# Mutating a minibinder against a Pseudomonas DUF3077 protein

The target is a DUF3077 domain-containing protein from Pseudomonas, possibly a single domain of it. The site is a mostly helical surface with many nonpolar side chains and some polar and charged ones. An 84-residue minibinder meets it with two helices.

Target sequence: MIKPTPNPPDIDPASPYESLLANASESLGSATTMLSNFAALLENSHRKTLLGITQVVMLGELAVNQALDKVELKE

Starting binder: SEKEKKKALKEAVKTIKDNVKILDKLAGKFGDEVKKAKKDDDDDDDDDDDDDLIIILLIIIGIIIDTILLLAGVANVLIAALKS

Predicted starting complex, target first:
């Protein structure tokens, strides 16, 4: 079985910026999830710092998603 | 329009770079906290629970550093896209 991307049809290799941004967004989402899970294993000051770090990662993910939306520009 | 797309990409680059700077500082602070925890445990010889915590903290630091590198890479790609 071929593993096609679930995105639109034949133009997936035609826009390297779109593919890179989409992969980055997915990786950032995974990082946010892992950091949140690890934060639950920490106490007090370490947990607060890691949750703050997780929030900053989420803001970066939003910026990447906004850039992805602009690069894709649907009409 | 091309102007709105370029403007939005420039704003995304600035936001990403600002977030990378914040992440870098927070990762350093977190690493200092791990270093202090490791130093305090050497004298007590308590048990093995501290070794597991240190390993988890190092994994967390690795995840944060990988995230910083990913964001920096995205910013560089967006800058290249804006120049083309």
């Amino acid at each position: 079985m071929i593993k096609p991307t679930p995105n639109p049809p034949d133009i997936d290799p035609a826009s390297p910026y779109e593919s890179l941004l989409a992969n980055a967004s997915e990786s950032l989402g995974s990082a946010t999830t892992m950091l949140s899970n690890f934060a639950a294993l920490l106490e007090n000051s370490h947990r607060k710092t890691l949750l703050g770090i997780t929030q900053v990662v989420m803001l970066g993910e939003l910026a990447v998603n906004q850039a992805l939306d602009k690069v894709e520009l649907k009409e | 329009s091309e102007k709105e797309k370029k403007k939005a990409l420039k704003e995304a680059v600035k936001t990403i770079k600002d977030n990378v700077k914040i992440l870098d500082k927070l990762a350093g602070k977190f690493g200092d906290e791990v270093k202090k925890a490791k130093k305090d445990d050497d004298d007590d010889d308590d048990d093995d629970d501290d070794d597991d915590l240190i390993i988890i903290l190092l994994i967390i630091i690795g995840i944060i550093i990988d995230t910083i590198l990913l964001l920096a890479g995205v910013a560089n790609v967006l800058i290249a896209a804006l120049k083309s």

Every structure and change in binding described here is computed, not measured. Each design is compared with the parent sequence, meaning the best binder so far, and all mutations are in the binder.

## K5A

Q: Is the K5A design predicted to bind more strongly than the parent sequence?

A: No, weaker, and it is dropped. In helix 1, K5 rests against target K70 and V71. Alanine probably lacks the reach, though the mutant cannot be placed reliably.

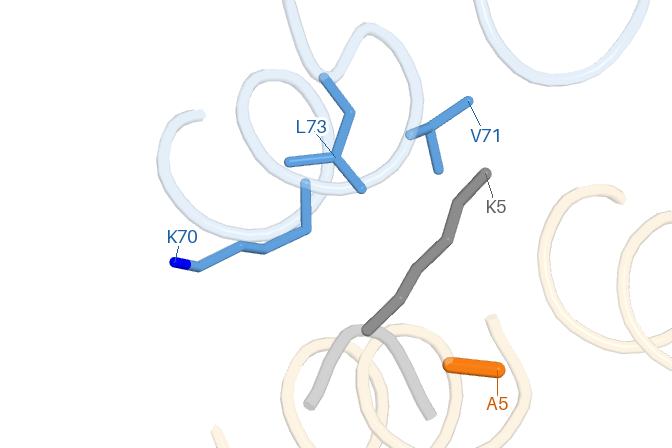
K5A near target K70, V71 and L73, with the old side chain gray, the new one orange and target residues blue. Only one of the repeated predictions is pictured each time, with dashes for its possible hydrogen bonds; the text counts only contacts that most of the models share.

## E2D, I56T and A81I

Q: What impact do E2D, I56T and A81I have on predicted binding strength?

A: It increases, and all three are kept. Position 2 has no lasting contact either way. In helix 2, positions 56 and 81 still meet target F38 and Y17, respectively. Elsewhere, binder L70 gains target S27, and binder V74 gains target V64. No single mutation can be credited.

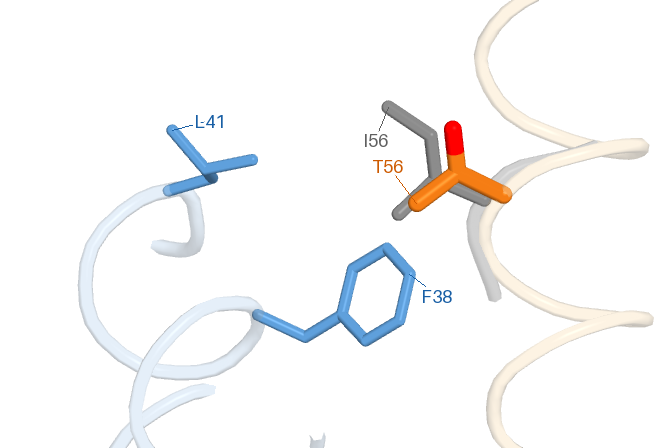
I56T beside target F38 and L41.

## L23H and L70F

Q: How is the design with L23H and L70F expected to fare against the parent sequence?

A: Far worse, so the parent stays. L23 lies against target I53, V56 and V57, and L70 against target A24, S27 and L28. The mutant's placement is uncertain; histidine's polarity or phenylalanine's bulk may suit these mostly nonpolar patches poorly.

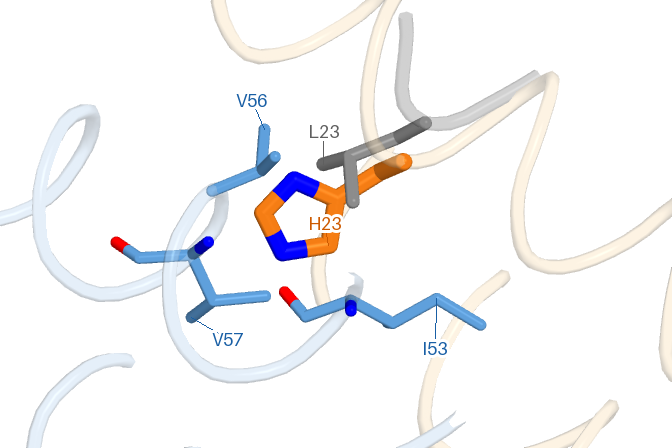
L23H beside target I53, V56 and V57.

## A12D

Q: A12D would impair predicted recognition of the target. True?

A: Not true; it improves, and D12 is carried forward. The alanine in helix 1 only grazes target A63 and A67. Aspartate packs against target Q66 and A67, hydrogen-bonds to the latter's backbone and forms a salt bridge with target K70. Pairing opposite charges plausibly drives the gain.

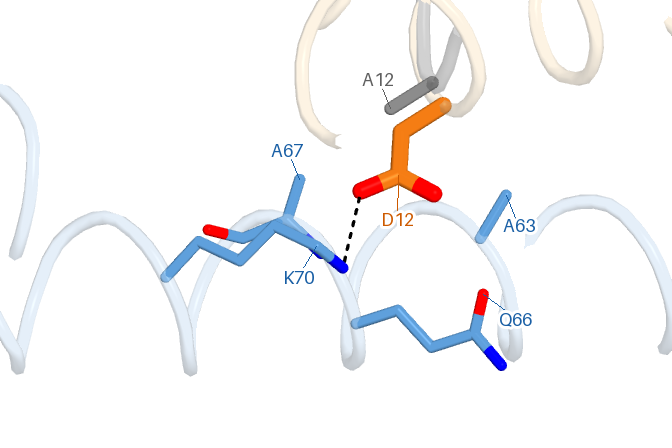
A12D among target A63, Q66, A67 and K70.

## A27V

Q: After A27V, is the binder predicted to attach better than before?

A: Yes, and V27 joins the parent sequence. The alanine in helix 1 brushes target I53, while valine has no consistent partner, and binder K29 loses target T49. The contacts do not explain this gain.

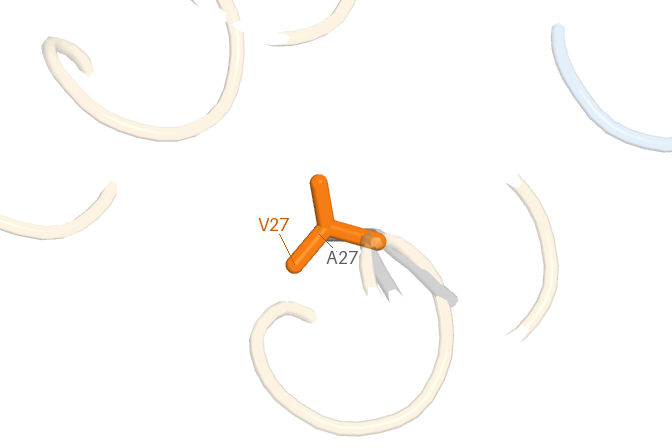
A27V, with no target residue close enough to draw.

## I64T

Q: Is the I64T design a stronger predicted binder than the parent sequence?

A: No, weaker, so I64 stays. This helix 2 isoleucine reaches target L35 and I53; threonine keeps only the latter. Although binder I63 gains target A31, a smaller, polar side chain seems to cover this hydrophobic spot less well.

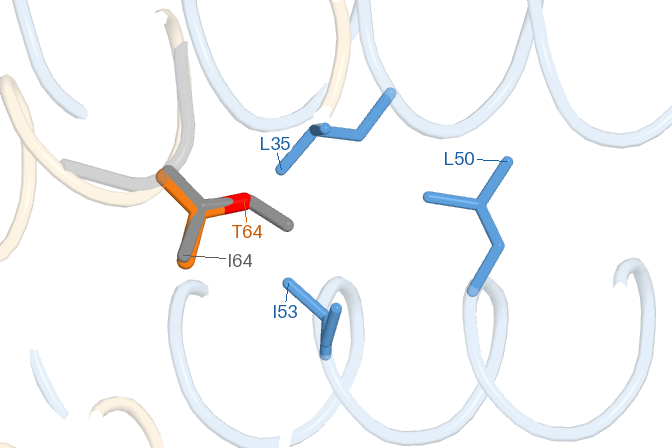
I64T beside target L35, L50 and I53.

## F30R, L53D and L78M

Q: What do F30R, L53D and L78M do to computed binding strength?

A: It falls sharply, and none is kept. F30 contacts target H46, T49 and I53, L53 skims target L42, and L78 meets target L21 and A67. No dependable model of the new complex emerges. Charges near nonpolar surface may be costly, but the effects cannot be separated.

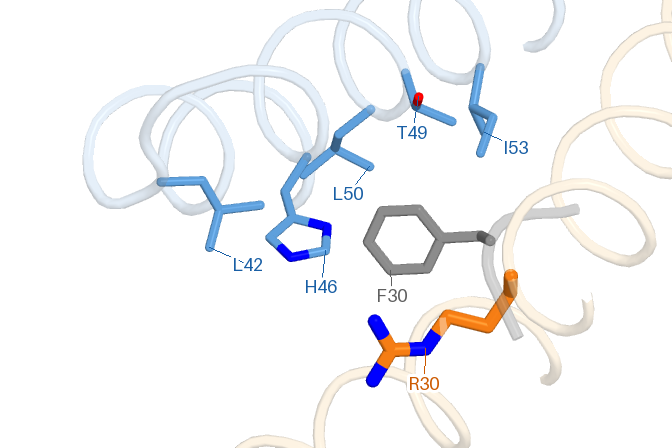
F30R near target L42, H46, T49, L50 and I53.

## K5M

Q: Briefly, how does K5M fare against the parent sequence in the prediction?

A: Far worse, and K5 remains. In this parent, lysine packs against target K70 and hydrogen-bonds to the backbone of target K70 and L73. Methionine's contacts are unresolved. It is long but, like alanine, lacks an amino group, suggesting that lysine's charged tip matters beyond its reach.

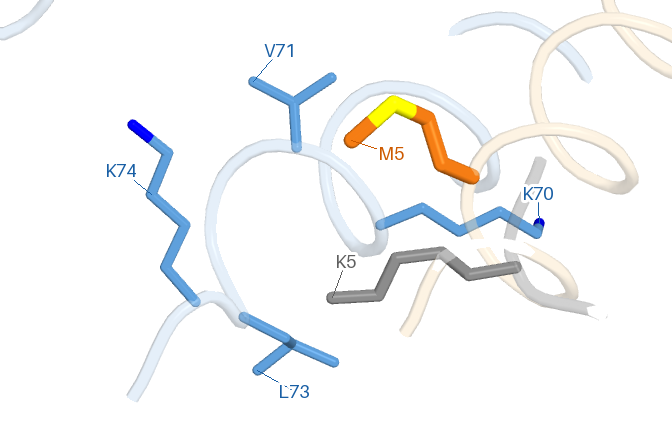
K5M near target K70, V71, L73 and K74.

## N19L and V74A

Q: N19L with V74A would impair modelled recognition. True?

A: Not true; it improves, and both are adopted. L19 keeps asparagine's contact with target V56 and adds target L59, while A74 retreats from target L21 and V64. Other contacts shift, and binder D12 loses its backbone hydrogen bond. Leucine may match its nonpolar neighbours better, or alanine may let helix 2 settle; neither is tested alone.

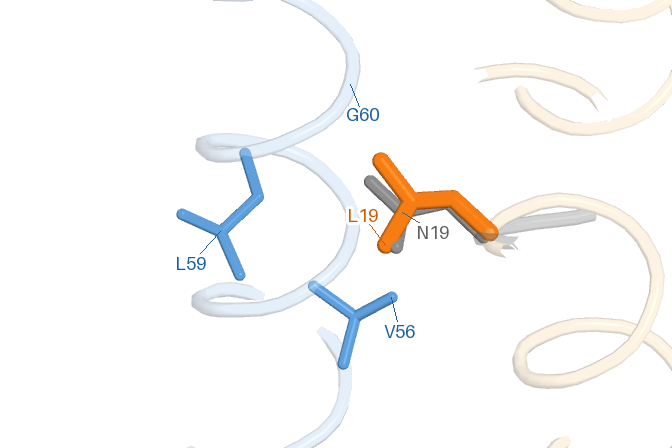
N19L beside target V56, L59 and G60.

## G31K

Q: Could you say whether the binder is expected to attach better after G31K?

A: No, about as before, so the parent is unchanged. Neither glycine nor lysine holds a target contact at this helix 1 position, which probably explains the tolerance.

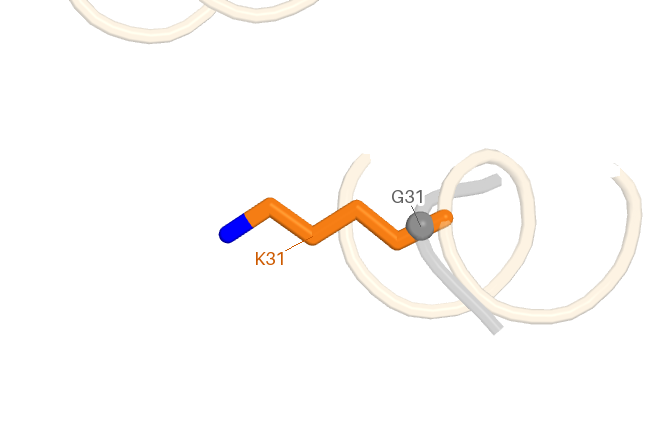
G31K, with no target residue within drawing range.

## I16L and L70T

Q: Do I16L and L70T give a stronger predicted binder than the parent sequence?

A: No, a far weaker one, which is discarded. I16 sits against target A63 and V64, whereas L16 scarcely reaches the former. T70 gives up leucine's contacts with target S27 and L28, and helix 2 also loses contacts with target A31, F38 and L42. Altered branching at 16 or reduced bulk at 70 could disturb the fit.

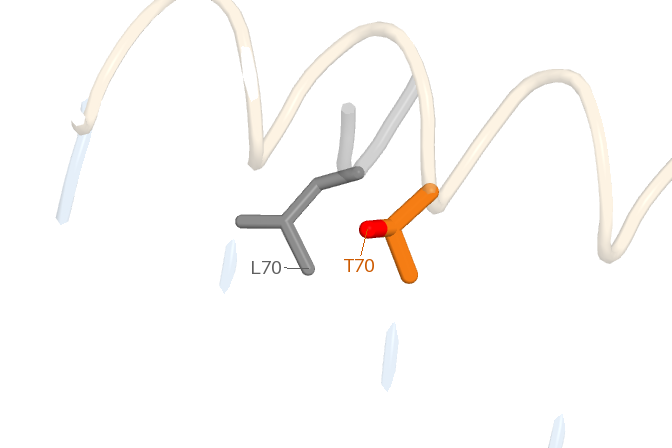
L70T, with no target residue near enough to show.

## I59V

Q: How does I59V affect predicted binding strength?

A: It is essentially unaffected, and the parent keeps I59. Valine is a carbon smaller but still meets target F38 from helix 2, so that carbon appears dispensable.

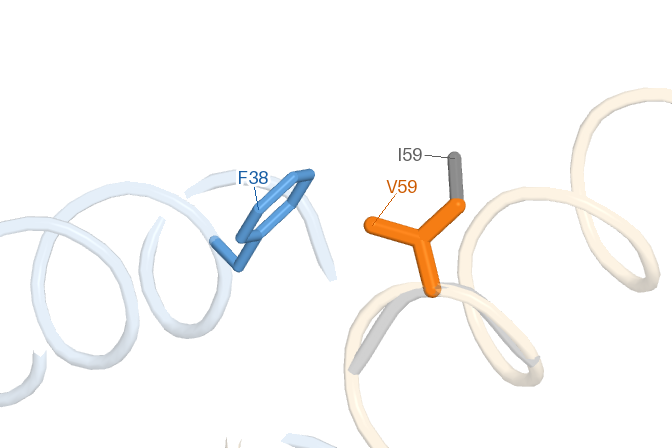
I59V beside target F38.

## L9E and I60V

Q: How is the design with L9E and I60V predicted to fare beside the parent sequence?

A: Much worse, and both are dropped. L9 contacts target A67, K70 and V71, while I60 contacts target F38, L42 and L50. The mutant has no trustworthy placement. Burying glutamate's charge, shortening the side chain at 60, or both could be responsible.

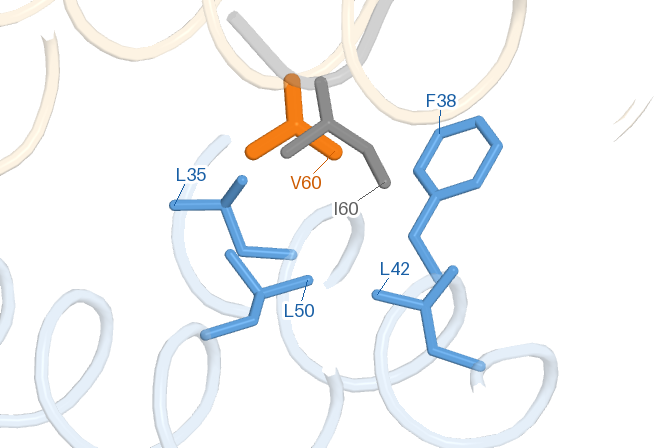
I60V near target L35, F38, L42 and L50.

## L19I and A80E

Q: L19I with A80E would impair computed recognition. True?

A: Not true; it stays about steady, and the parent is retained. Position 19 trades target V56 for target G60 while keeping target L59. Glutamate at 80 touches target Y17, as alanine does. The packing seems to be rearranged without much cost.

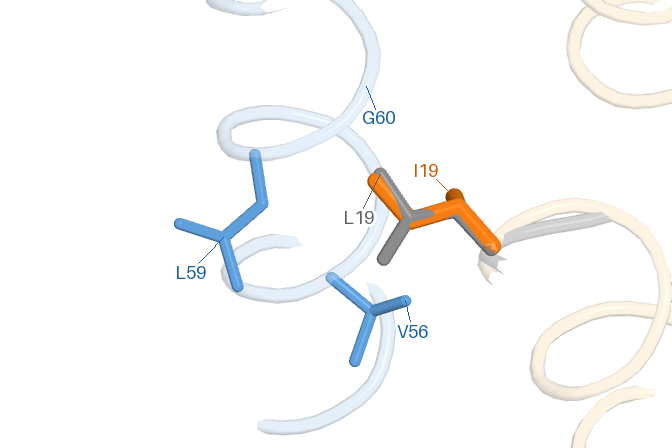
L19I beside target V56, L59 and G60.

## L26Q and V77F

Q: After L26Q and V77F, does the modelled binder attach better?

A: No, far less well, and neither is kept. L26 covers target I53, and V77 covers target Y17, L20 and L21; neither replacement maintains a contact. Glutamine may be too polar, or phenylalanine too large, for these hydrophobic sites.

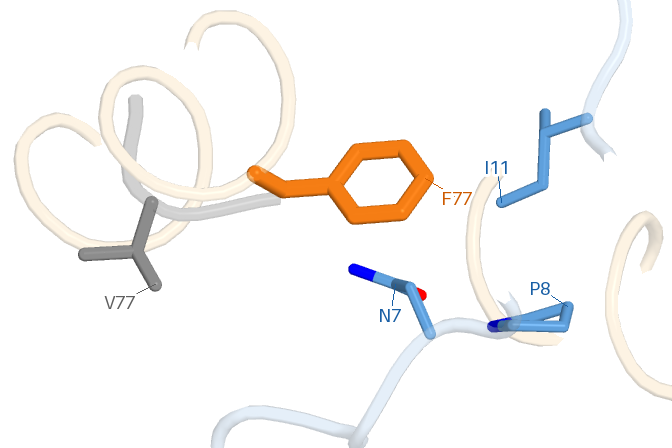
V77F with target N7, P8 and I11.

## L9P, L71Q and A74V

Q: Is the design with L9P, L71Q and A74V predicted to bind more strongly than the parent sequence?

A: No, far more weakly, so the parent stands. L9 meets target A67, K70 and V71, L71 meets target L28 and G60, and A74 grazes target L21 and V64. The new contacts are uncertain. Proline can break a helix, glutamine adds polarity, and valine restores earlier bulk; any could contribute.

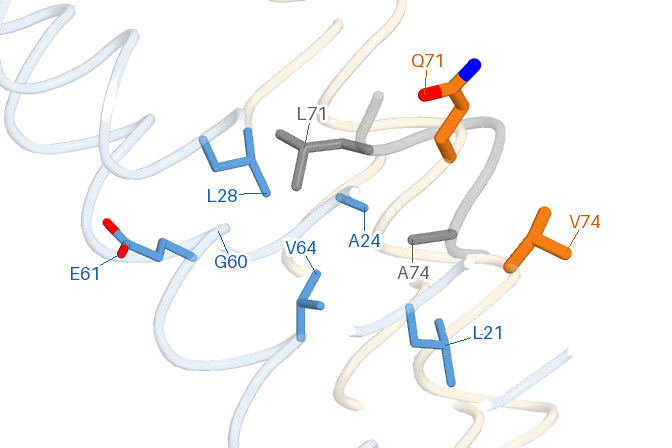
L71Q and A74V near target L21, A24, L28, G60, E61 and V64.

## I59A, I63T and L70T

Q: What is the impact of I59A, I63T and L70T on expected binding strength?

A: It is about unchanged, and the parent is kept. A59 still touches target F38. T63 retains target A31 and L35 but loses target M34 and F38. T70 keeps target L28 and exchanges target S27 for target A24. Because L70T is tolerated here, I16L becomes the likelier cause of that earlier pair's loss, though neither is isolated.

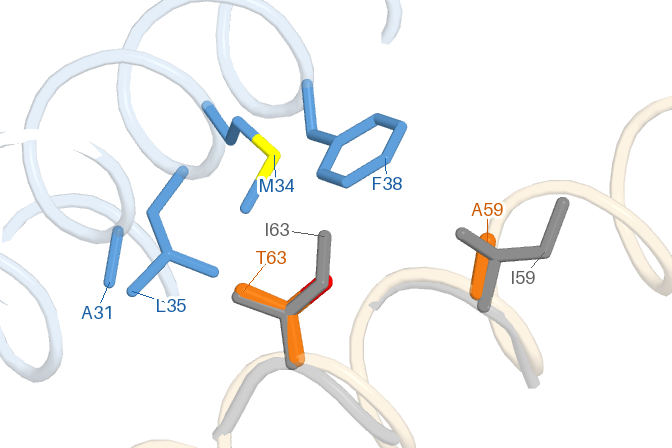
I63T and I59A beside target A31, M34, L35 and F38.

## The final design

The best design is the one produced by N19L and V74A, which also carries E2D, A12D, A27V, I56T and A81I. It is predicted to bind far better than the start, with a confidently modelled interface.

Final sequence: SDKEKKKALKEDVKTIKDLVKILDKLVGKFGDEVKKAKKDDDDDDDDDDDDDLIITLLIIIGIIIDTILLLAGAANVLIAILKS

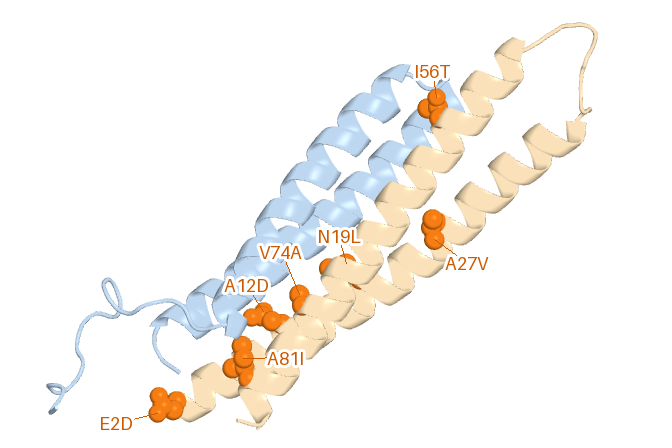
The final complex, with the target pale blue, the binder pale orange and side chains that differ from the start as orange spheres.

## What this target wants from a binder

The predictions favor a hydrophobic face across both binder helices, with charged residues at one end. Single mutations support lysine at 5, aspartate at 12 opposite target K70, and isoleucine at 64 against target L35 and I53. Valine at 27 also helps, for no evident reason.

Combined mutations suggest, less firmly, keeping nonpolar L9, I16, L19, L23, L26 and F30 in binder helix 1, and I60, L71, V77 and L78 in helix 2. Binder positions 31 and 59 are more forgiving, as are 63, 70 and 80 in some combinations.

The predictions argue against removing the lysine at 5 or placing threonine at 64. More tentatively, they disfavor charges, polar groups or extra aromatic bulk in the closely packed patches, and proline within an interface helix.